# Fitting a nanobody to a helical face of RecF

This site posed a mixed chemical problem: lysines and arginines lay among aromatic and aliphatic side chains, so a binder had to cover greasy surface without burying charges unpaired. The target was the DNA replication and repair protein RecF from Pseudoalteromonas atlantica, and the binder was a 121-residue nanobody. All structures and binding outcomes here were computed predictions, and none came from an assay.

Target sequence: MKLDSVQIRNLRNLQHVTFKPSHGVNFILGINGSGKSSILEAIHYLGFGRSFRTSKHKNVIQNEQESFTVFCECLEDSTTQRLGLSRSINDTVSVSINGIKGNKVSDLVSLLPVQIFTPQSSDILLGAPKLRRKYIDWCLFHVEHSFLTCSNAYSRLLKHNNALCRKQQVGYANPQRVYWTDLLAQYGSELTEFRNAMMTRLIPLITSNLAQFLPEFCVEISYYRGWEKGLELNEALTKSADRDYKNGYISVGPHKADVRFKISGKPAQEVLSRGQLRMLVAALQLATTQCLMSYTQKTCIFLLDDVGAELDAAKREVFIDRLLESNTQLFVTAIEEHQLEFIDKYQNKKMFHVEHGQVREES

Starting nanobody: EVQLVESGGGLVQPGRSLTLSCAASGFTFNEYDYSWYRQAPGKQRELVAFIYGDSTMWADSVKGRFTISRDNAKNSIYLQMNSLRPEDTALYYCAAETKDFFTGEESMDYWGQGTQVTVSS

Predicted starting complex, target first:
Amino acid sequence: MKLDSVQIRNLRNLQHVTFKPSHGVNFILGINGSGKSSILEAIHYLGFGRSFRTSKHKNVIQNEQESFTVFCECLEDSTTQRLGLSRSINDTVSVSINGIKGNKVSDLVSLLPVQIFTPQSSDILLGAPKLRRKYIDWCLFHVEHSFLTCSNAYSRLLKHNNALCRKQQVGYANPQRVYWTDLLAQYGSELTEFRNAMMTRLIPLITSNLAQFLPEFCVEISYYRGWEKGLELNEALTKSADRDYKNGYISVGPHKADVRFKISGKPAQEVLSRGQLRMLVAALQLATTQCLMSYTQKTCIFLLDDVGAELDAAKREVFIDRLLESNTQLFVTAIEEHQLEFIDKYQNKKMFHVEHGQVREES
Amino acid sequence: EVQLVESGGGLVQPGRSLTLSCAASGFTFNEYDYSWYRQAPGKQRELVAFIYGDSTMWADSVKGRFTISRDNAKNSIYLQMNSLRPEDTALYYCAAETKDFFTGEESMDYWGQGTQVTVSS
């Protein structure tokens, strides 16, 4: 689905903004603090139900306002969709789909696959395994119909089983413990099957992209499922049970999974420079975009925040070209127009200037 | 203010049925997942059933007898209890937790005050 129009109200310094993006690439120029990242934040909110800049919704709402609203019109298979999200200071969320309220945030975010590349995107590689699990799970959410239900069930069962571990020492007379652990294993095994299948799809795509972005390195990509090789998950949970009771949490399962990147047996983050790590992240995100298009025919909305600071000129052009080849709608922020000298080659493009929360299309 | 208010408890004979209700207010109902818990006299609180999106789960002791459901138009969660047994006697609680799709944000738990169910002849 591609955006035909965007309306933003009371989001940071954006009081009332309306613009009509190109279905191709949209360049958003402005100095730091002008509001260019806030435009990306609005679009990101439609695709994630939250901000990429803050976990606190109150920080997204403009000063002295009770709420922010993001509304868009988008095209899917010759049908116009009207999507809106509003969030108040009191944490009231309203989702509108084609004029109908009462929709779930998950219904909205499933309609708009959004990805973002920011100065912090290298945290996928440098951060905790949770960030790498979210990378896989984003793709699964949009590709696999049953994934969200399975993932949510596993998460709830994990919380419940962790609570059982903490309370077992006071009287392990809970006759239902084995029952709850068996359910955890059942959903954990299903979640792991989803992730294994997704990694099988992603690895060839990532490898192909790395041949273009990092041709000087052979990056070995593997998936650690979160427990000992050769065991079923229920066997692993049984084997760890005494330790888990002692420590108060479940220590094995897909919540401990990771994606590992190695170069000559060493973690890639110990070998690659900061610029090279950004190229690895670009290869990863291009792969999920390619996978989405290949398996669902869905288009991705891709947000590139501060592209001039994160990528050199040759790499910017290659990355944008590859995203456009995947039928992606792009939104690219930059400080100065000369950082985008290659844009004349794109026929389907628009330029927007942002100053003090106001947006102007360049004719 | 977030509030969960349970109702529909009471004294019933073994083998009979009872429907518990939980009315939710003060937050966006569709953004939460819901559970029923119970606490029998002298025992710890235990999970009875939960509903996540379209998925439902039950404790083994109530499987086939209890059904959890939700009504988004009424901001309510229900527990249909059939073929009641004396061991189902407990204080029944409704609970709500925040959904987490992509963020890994810590979930928040809200609890009702509970409704008493007593199964005896």

Residues were numbered sequentially along each chain, not by an antibody scheme. Each design was made from the best one so far, called the reference, and compared with it. The first reference was the starting nanobody, which could not be placed reliably on RecF.

## The later part of CDR3

With glutamate 105 changed to lysine, the complex was predicted to be about as tight as the starting one. The new lysine only grazed target Arg87, Asp91 and Val93, and there was no trustworthy earlier pose for comparison. The reversed charge apparently found no firm partner, and the change was dropped.

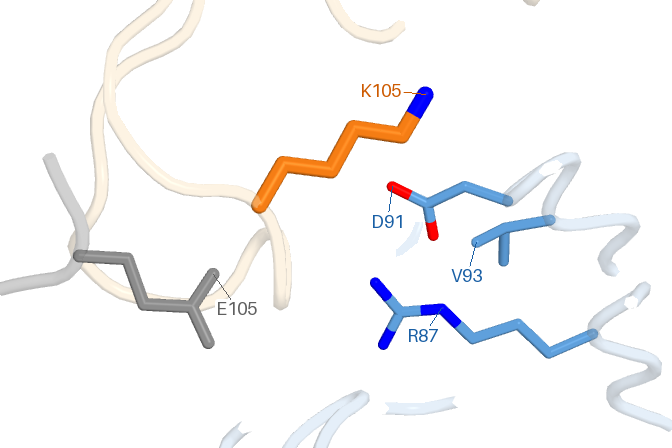
Glutamate 105 to lysine, with the old binder laid onto the new pose, the old side chain in gray, the new one in orange, and target Arg87, Asp91 and Val93 in blue. The close-ups each come from a single predicted structure, whose polar contacts are dashed; the discussion ignores those that don't recur across predictions.

Changing glutamate 106 to valine seemed to help predicted binding a great deal. The valine had no persistent contact with RecF in this model, so direct contacts did not explain the gain. Losing a carboxylate may have made the loop cheaper to bury, or the branched side chain may have favored a useful loop shape. This design became the reference.

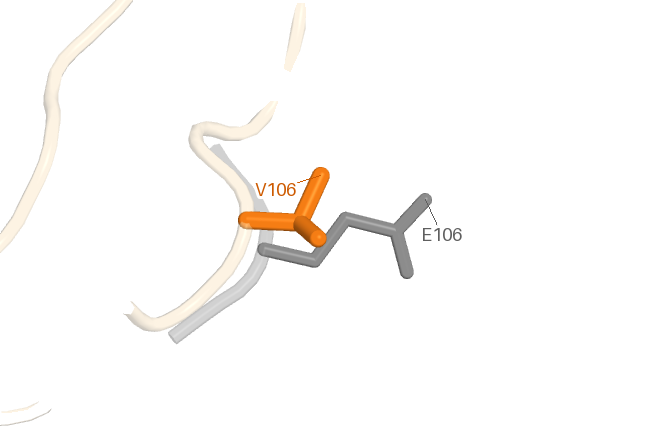
Glutamate 106 to valine, with no target residue close enough to be drawn.

## CDR2 and CDR3 along the target's helices

Tryptophan 58 to methionine, in CDR2, looked like a wash when checked in silico. Both residues made a backbone hydrogen bond to target Tyr179, which did not require a particular side chain. Elsewhere, target Arg156 traded its salt bridge with binder Asp33 for hydrogen bonds with binder Ser35 and Tyr37. The reference kept tryptophan.

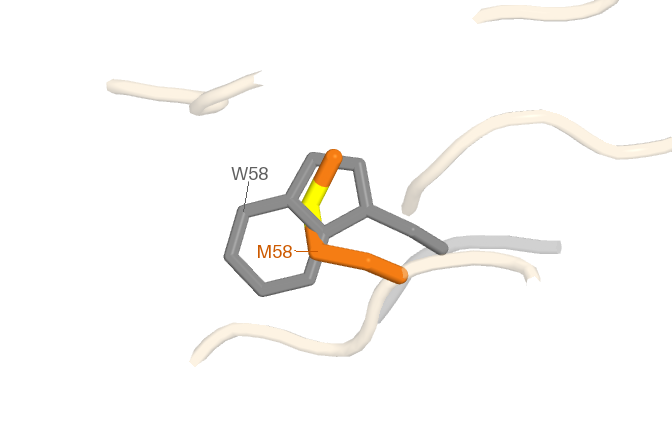
Tryptophan 58 to methionine, with no RecF residue near enough to appear.

In terms of predicted binding, lysine 99 to serine in CDR3 was neither a gain nor a loss. The lysine had rested against target Ser155, whereas the serine hydrogen-bonded to Asn152, about a helical turn away. Such a bond replaces bonds to water, which may explain why it earned nothing overall. Serine was not adopted.

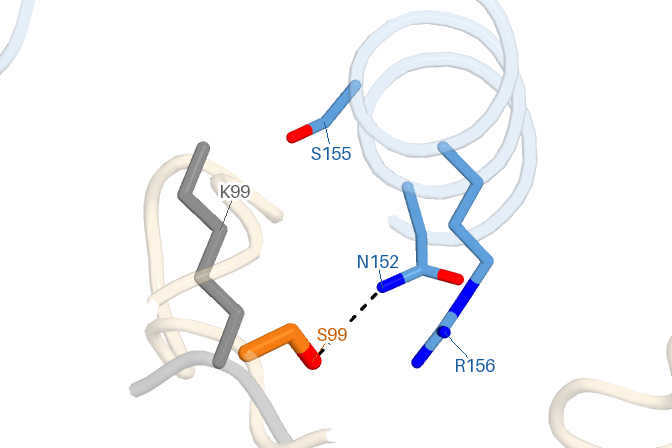
Lysine 99 to serine, beside target Asn152, Ser155 and Arg156.

Judged against the reference, aspartate 109 to tryptophan left modelled binding about the same. This CDR3 position gave up a salt bridge with target Lys159 and instead leaned against that residue. Lysine offers both a charged tip and a hydrocarbon stem, so the two arrangements may have been of similar worth. Aspartate stayed.

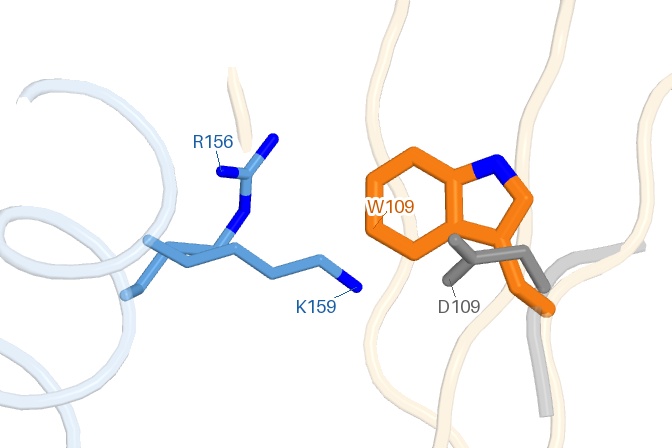
Aspartate 109 to tryptophan, with target Arg156 and Lys159.

The complex bearing tryptophan 58 to tyrosine was predicted to be tighter than the reference. The backbone hydrogen bond to target Tyr179 persisted, and the contacts offered no clear explanation. A smaller ring with a hydroxyl may have suited the surroundings better than either tryptophan or flexible methionine. Tyr58 was carried forward alongside Val106.

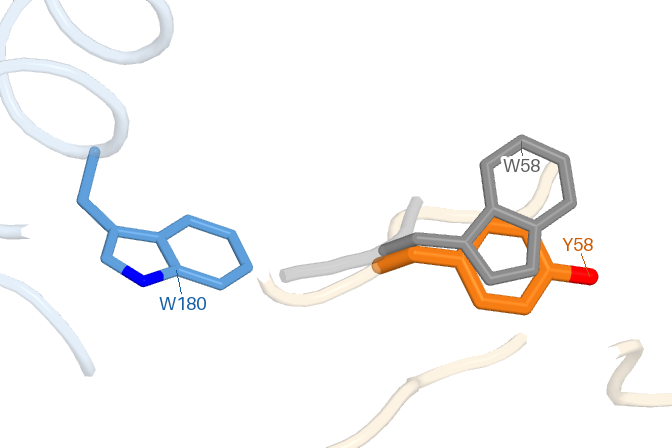
Tryptophan 58 to tyrosine, near target Trp180.

## The early part of CDR3

Changing lysine 99 to asparagine seemed not to matter for computed binding. In the current reference the lysine lay against target Asn152, and asparagine replaced that contact with a hydrogen bond like the one serine had made. Binder Tyr52 also reached target Asn152, while binder Glu97 lost a salt bridge to target Lys159. The reference stood.

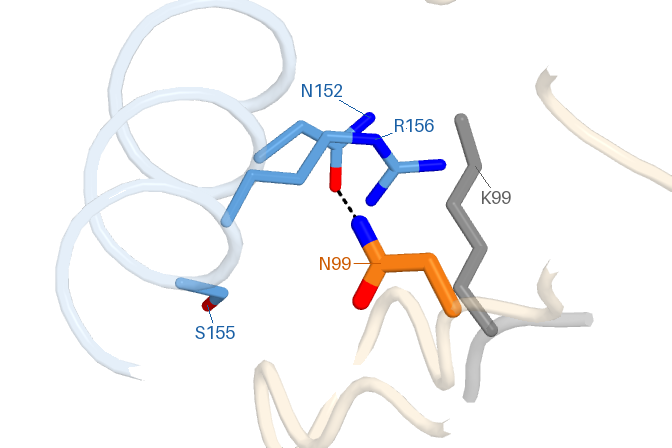
Lysine 99 to asparagine, with target Asn152, Ser155 and Arg156.

In silico, aspartate 100 to tyrosine looked like a severe downgrade. The aspartate had formed a salt bridge with Arg50 in a target loop, while the tyrosine merely brushed target Lys130, Lys134, Asn152 and Ser155. Neighboring binder Phe101 also lost contact with target Phe141. The bulky neutral ring probably both removed a charge anchor and unsettled the nearby packing, and the change was rejected.

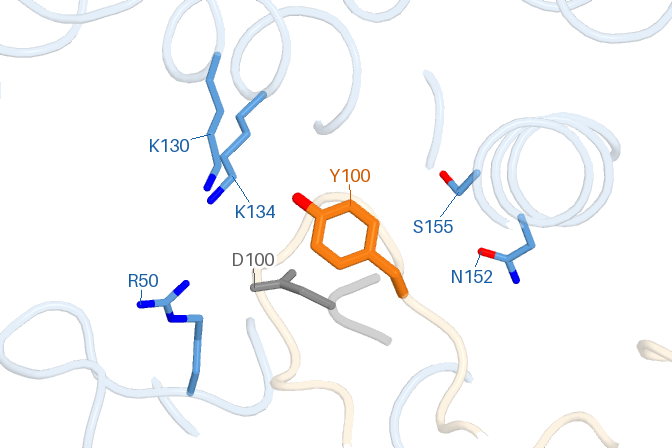
Aspartate 100 to tyrosine, among target Arg50, Lys130, Lys134, Asn152 and Ser155.

For predicted binding, lysine 99 to isoleucine was an improvement over the reference. Like lysine, isoleucine sat against target Asn152, so the differences in contacts lay elsewhere. Binder Val106 now met target Arg156 and made a backbone hydrogen bond to Lys159, and binder Phe50 reached target Leu157, although CDR1 lost contacts with target Val93 and Val105.

Serine and asparagine had also removed the positive charge without benefit, so charge loss alone was an unlikely cause. More plausibly, a branched hydrophobic residue helped settle the loop against the helix. Ile99 joined the reference.

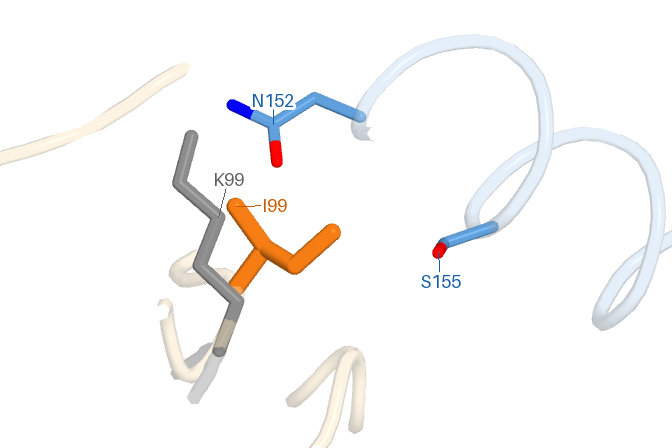
Lysine 99 to isoleucine, next to target Asn152 and Ser155.

## CDR1 beside a target loop

Relative to the new reference, threonine 28 to histidine conferred no appreciable change in expected binding. Either residue rested on target Gly102, which had no side chain for the larger ring to engage. New contacts from binder Met57 to target Leu157 and from binder Met108 to target Lys159 brought no net advantage, and threonine was retained.

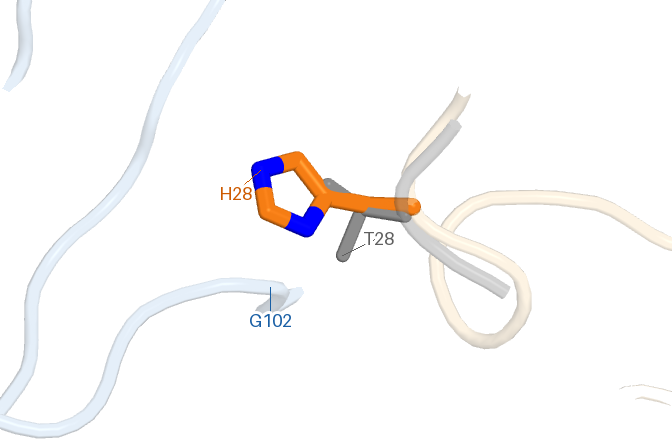
Threonine 28 to histidine, beside target Gly102.

## CDR3 at the hydrophobic patch

With phenylalanine 101 changed to methionine, the modelled complex was likely no tighter or looser than the reference. Phenylalanine had nestled against target Val109 and Phe141, and methionine kept both while extending to Val105 and Ser106. Its wider reach may have been offset by the cost of ordering a flexible chain, or by the lost backbone hydrogen bond from binder Val106 to target Lys159. The change was set aside.

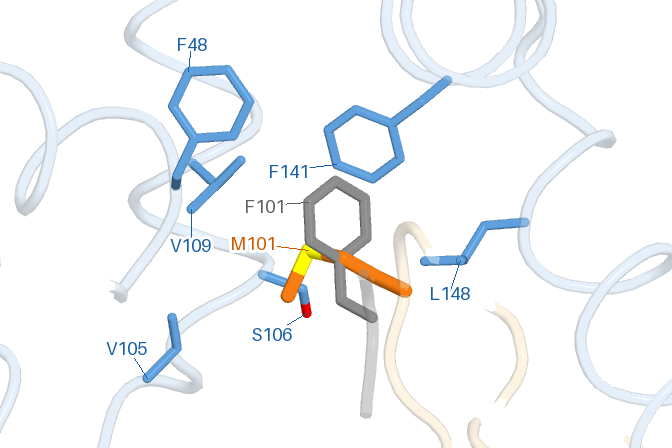
Phenylalanine 101 to methionine, among target Phe48, Val105, Ser106, Val109, Phe141 and Leu148.

Changing phenylalanine 101 to tryptophan appeared to help predicted binding. The indole preserved the contacts with target Val109 and Phe141, pressed against Phe48, and hydrogen-bonded to that residue's backbone. Neither phenylalanine nor methionine offered such a broad rigid surface or a side-chain hydrogen-bond donor, which probably accounted for the difference. Trp101 was carried forward.

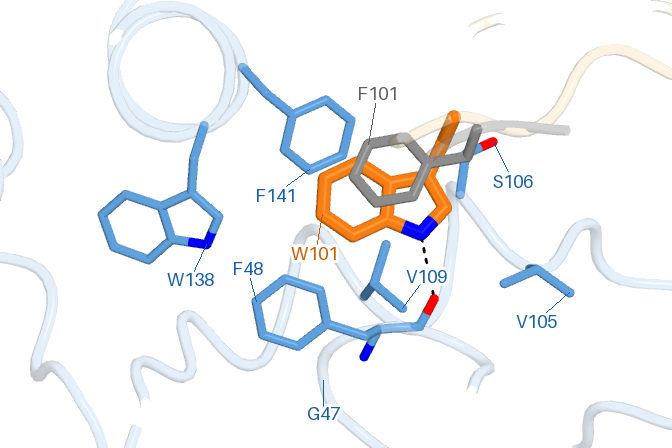
Phenylalanine 101 to tryptophan, with target residues including Phe48, Val109, Trp138 and Phe141.

## CDR1 and CDR2 near the target's loops

Asparagine 30 to glutamate, in CDR1, came out about even in the calculations. Both side chains only skimmed target Gly102 and Lys104, and the added carboxylate formed no salt bridge with the lysine. Being near an opposite charge was apparently not enough, so asparagine remained.

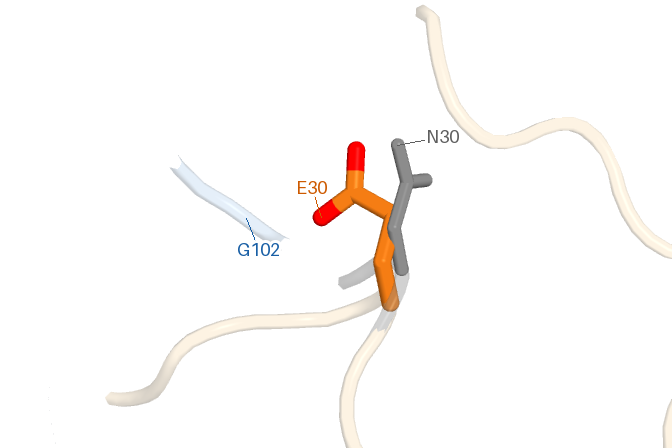
Asparagine 30 to glutamate, near target Gly102.

As for modelled binding, alanine 59 to asparagine in CDR2 was no step forward or back. Alanine had made only glancing contact with target Gln176, Tyr179 and Trp180, whereas asparagine hydrogen-bonded to Gln176. However, binder Ser61 lost its bonds to that same glutamine, and binder Arg45 lost its backbone bond to target Lys167. The new bond seemed to substitute for existing ones, and alanine was kept.

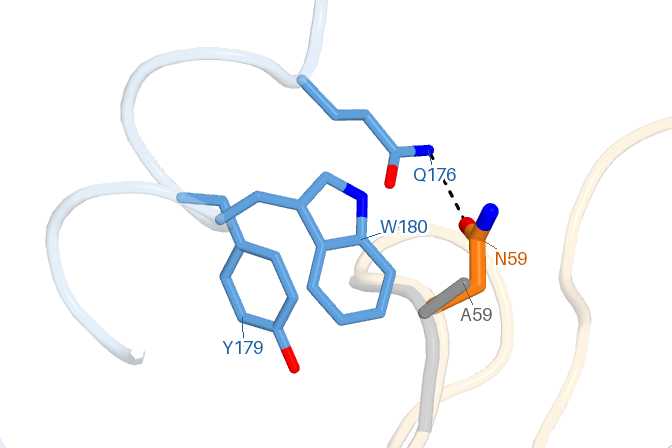
Alanine 59 to asparagine, with target Gln176, Tyr179 and Trp180.

## The whole interface

The best design combined tryptophan 58 to tyrosine, lysine 99 to isoleucine, phenylalanine 101 to tryptophan and glutamate 106 to valine. It was predicted to bind far better than the start, with a confidently modelled interface.

Final nanobody: EVQLVESGGGLVQPGRSLTLSCAASGFTFNEYDYSWYRQAPGKQRELVAFIYGDSTMYADSVKGRFTISRDNAKNSIYLQMNSLRPEDTALYYCAAETIDWFTGEVSMDYWGQGTQVTVSS

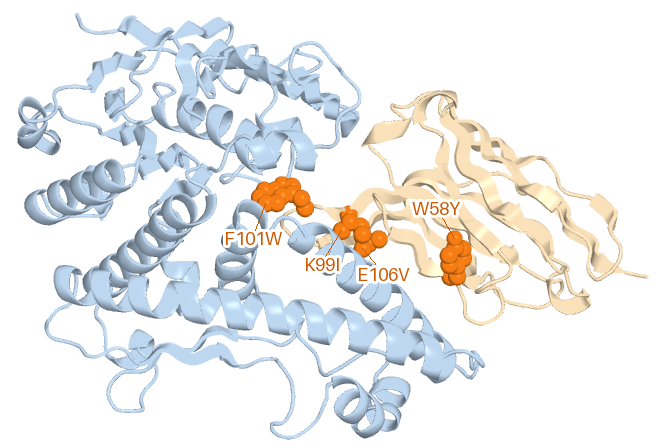
The whole final complex, with RecF in pale blue, the nanobody in pale orange, and the side chains that differ from the start as orange spheres.

The predictions favored a CDR3 that combined a well-placed charge with hydrophobic cover. That meant aspartate at binder position 100 for target Arg50, tryptophan at 101 for target Phe48, Val109 and Phe141, and branched nonpolar residues at 99 and 106 along the target helix from Asn152 to Lys159. In CDR2 they favored tyrosine at 58, for reasons the contacts left open.

Several unvaried positions also carried the modelled interface, though their preferences went untested. Binder Phe102 lay against target Phe48, Lys134 and Trp138, while binder Glu97 and Asp33 paired with target Arg156 and Lys104, respectively. In the framework, binder Leu47 covered target His160 and Trp180, and binder Asp60 and Ser61 held target Gln176.

The predictions argued most strongly against glutamate at binder position 106 and against trading the acid at 100 for a bulky neutral ring. They gave no reward for charges without a firm partner, or for hydrogen bonds that merely replaced other contacts.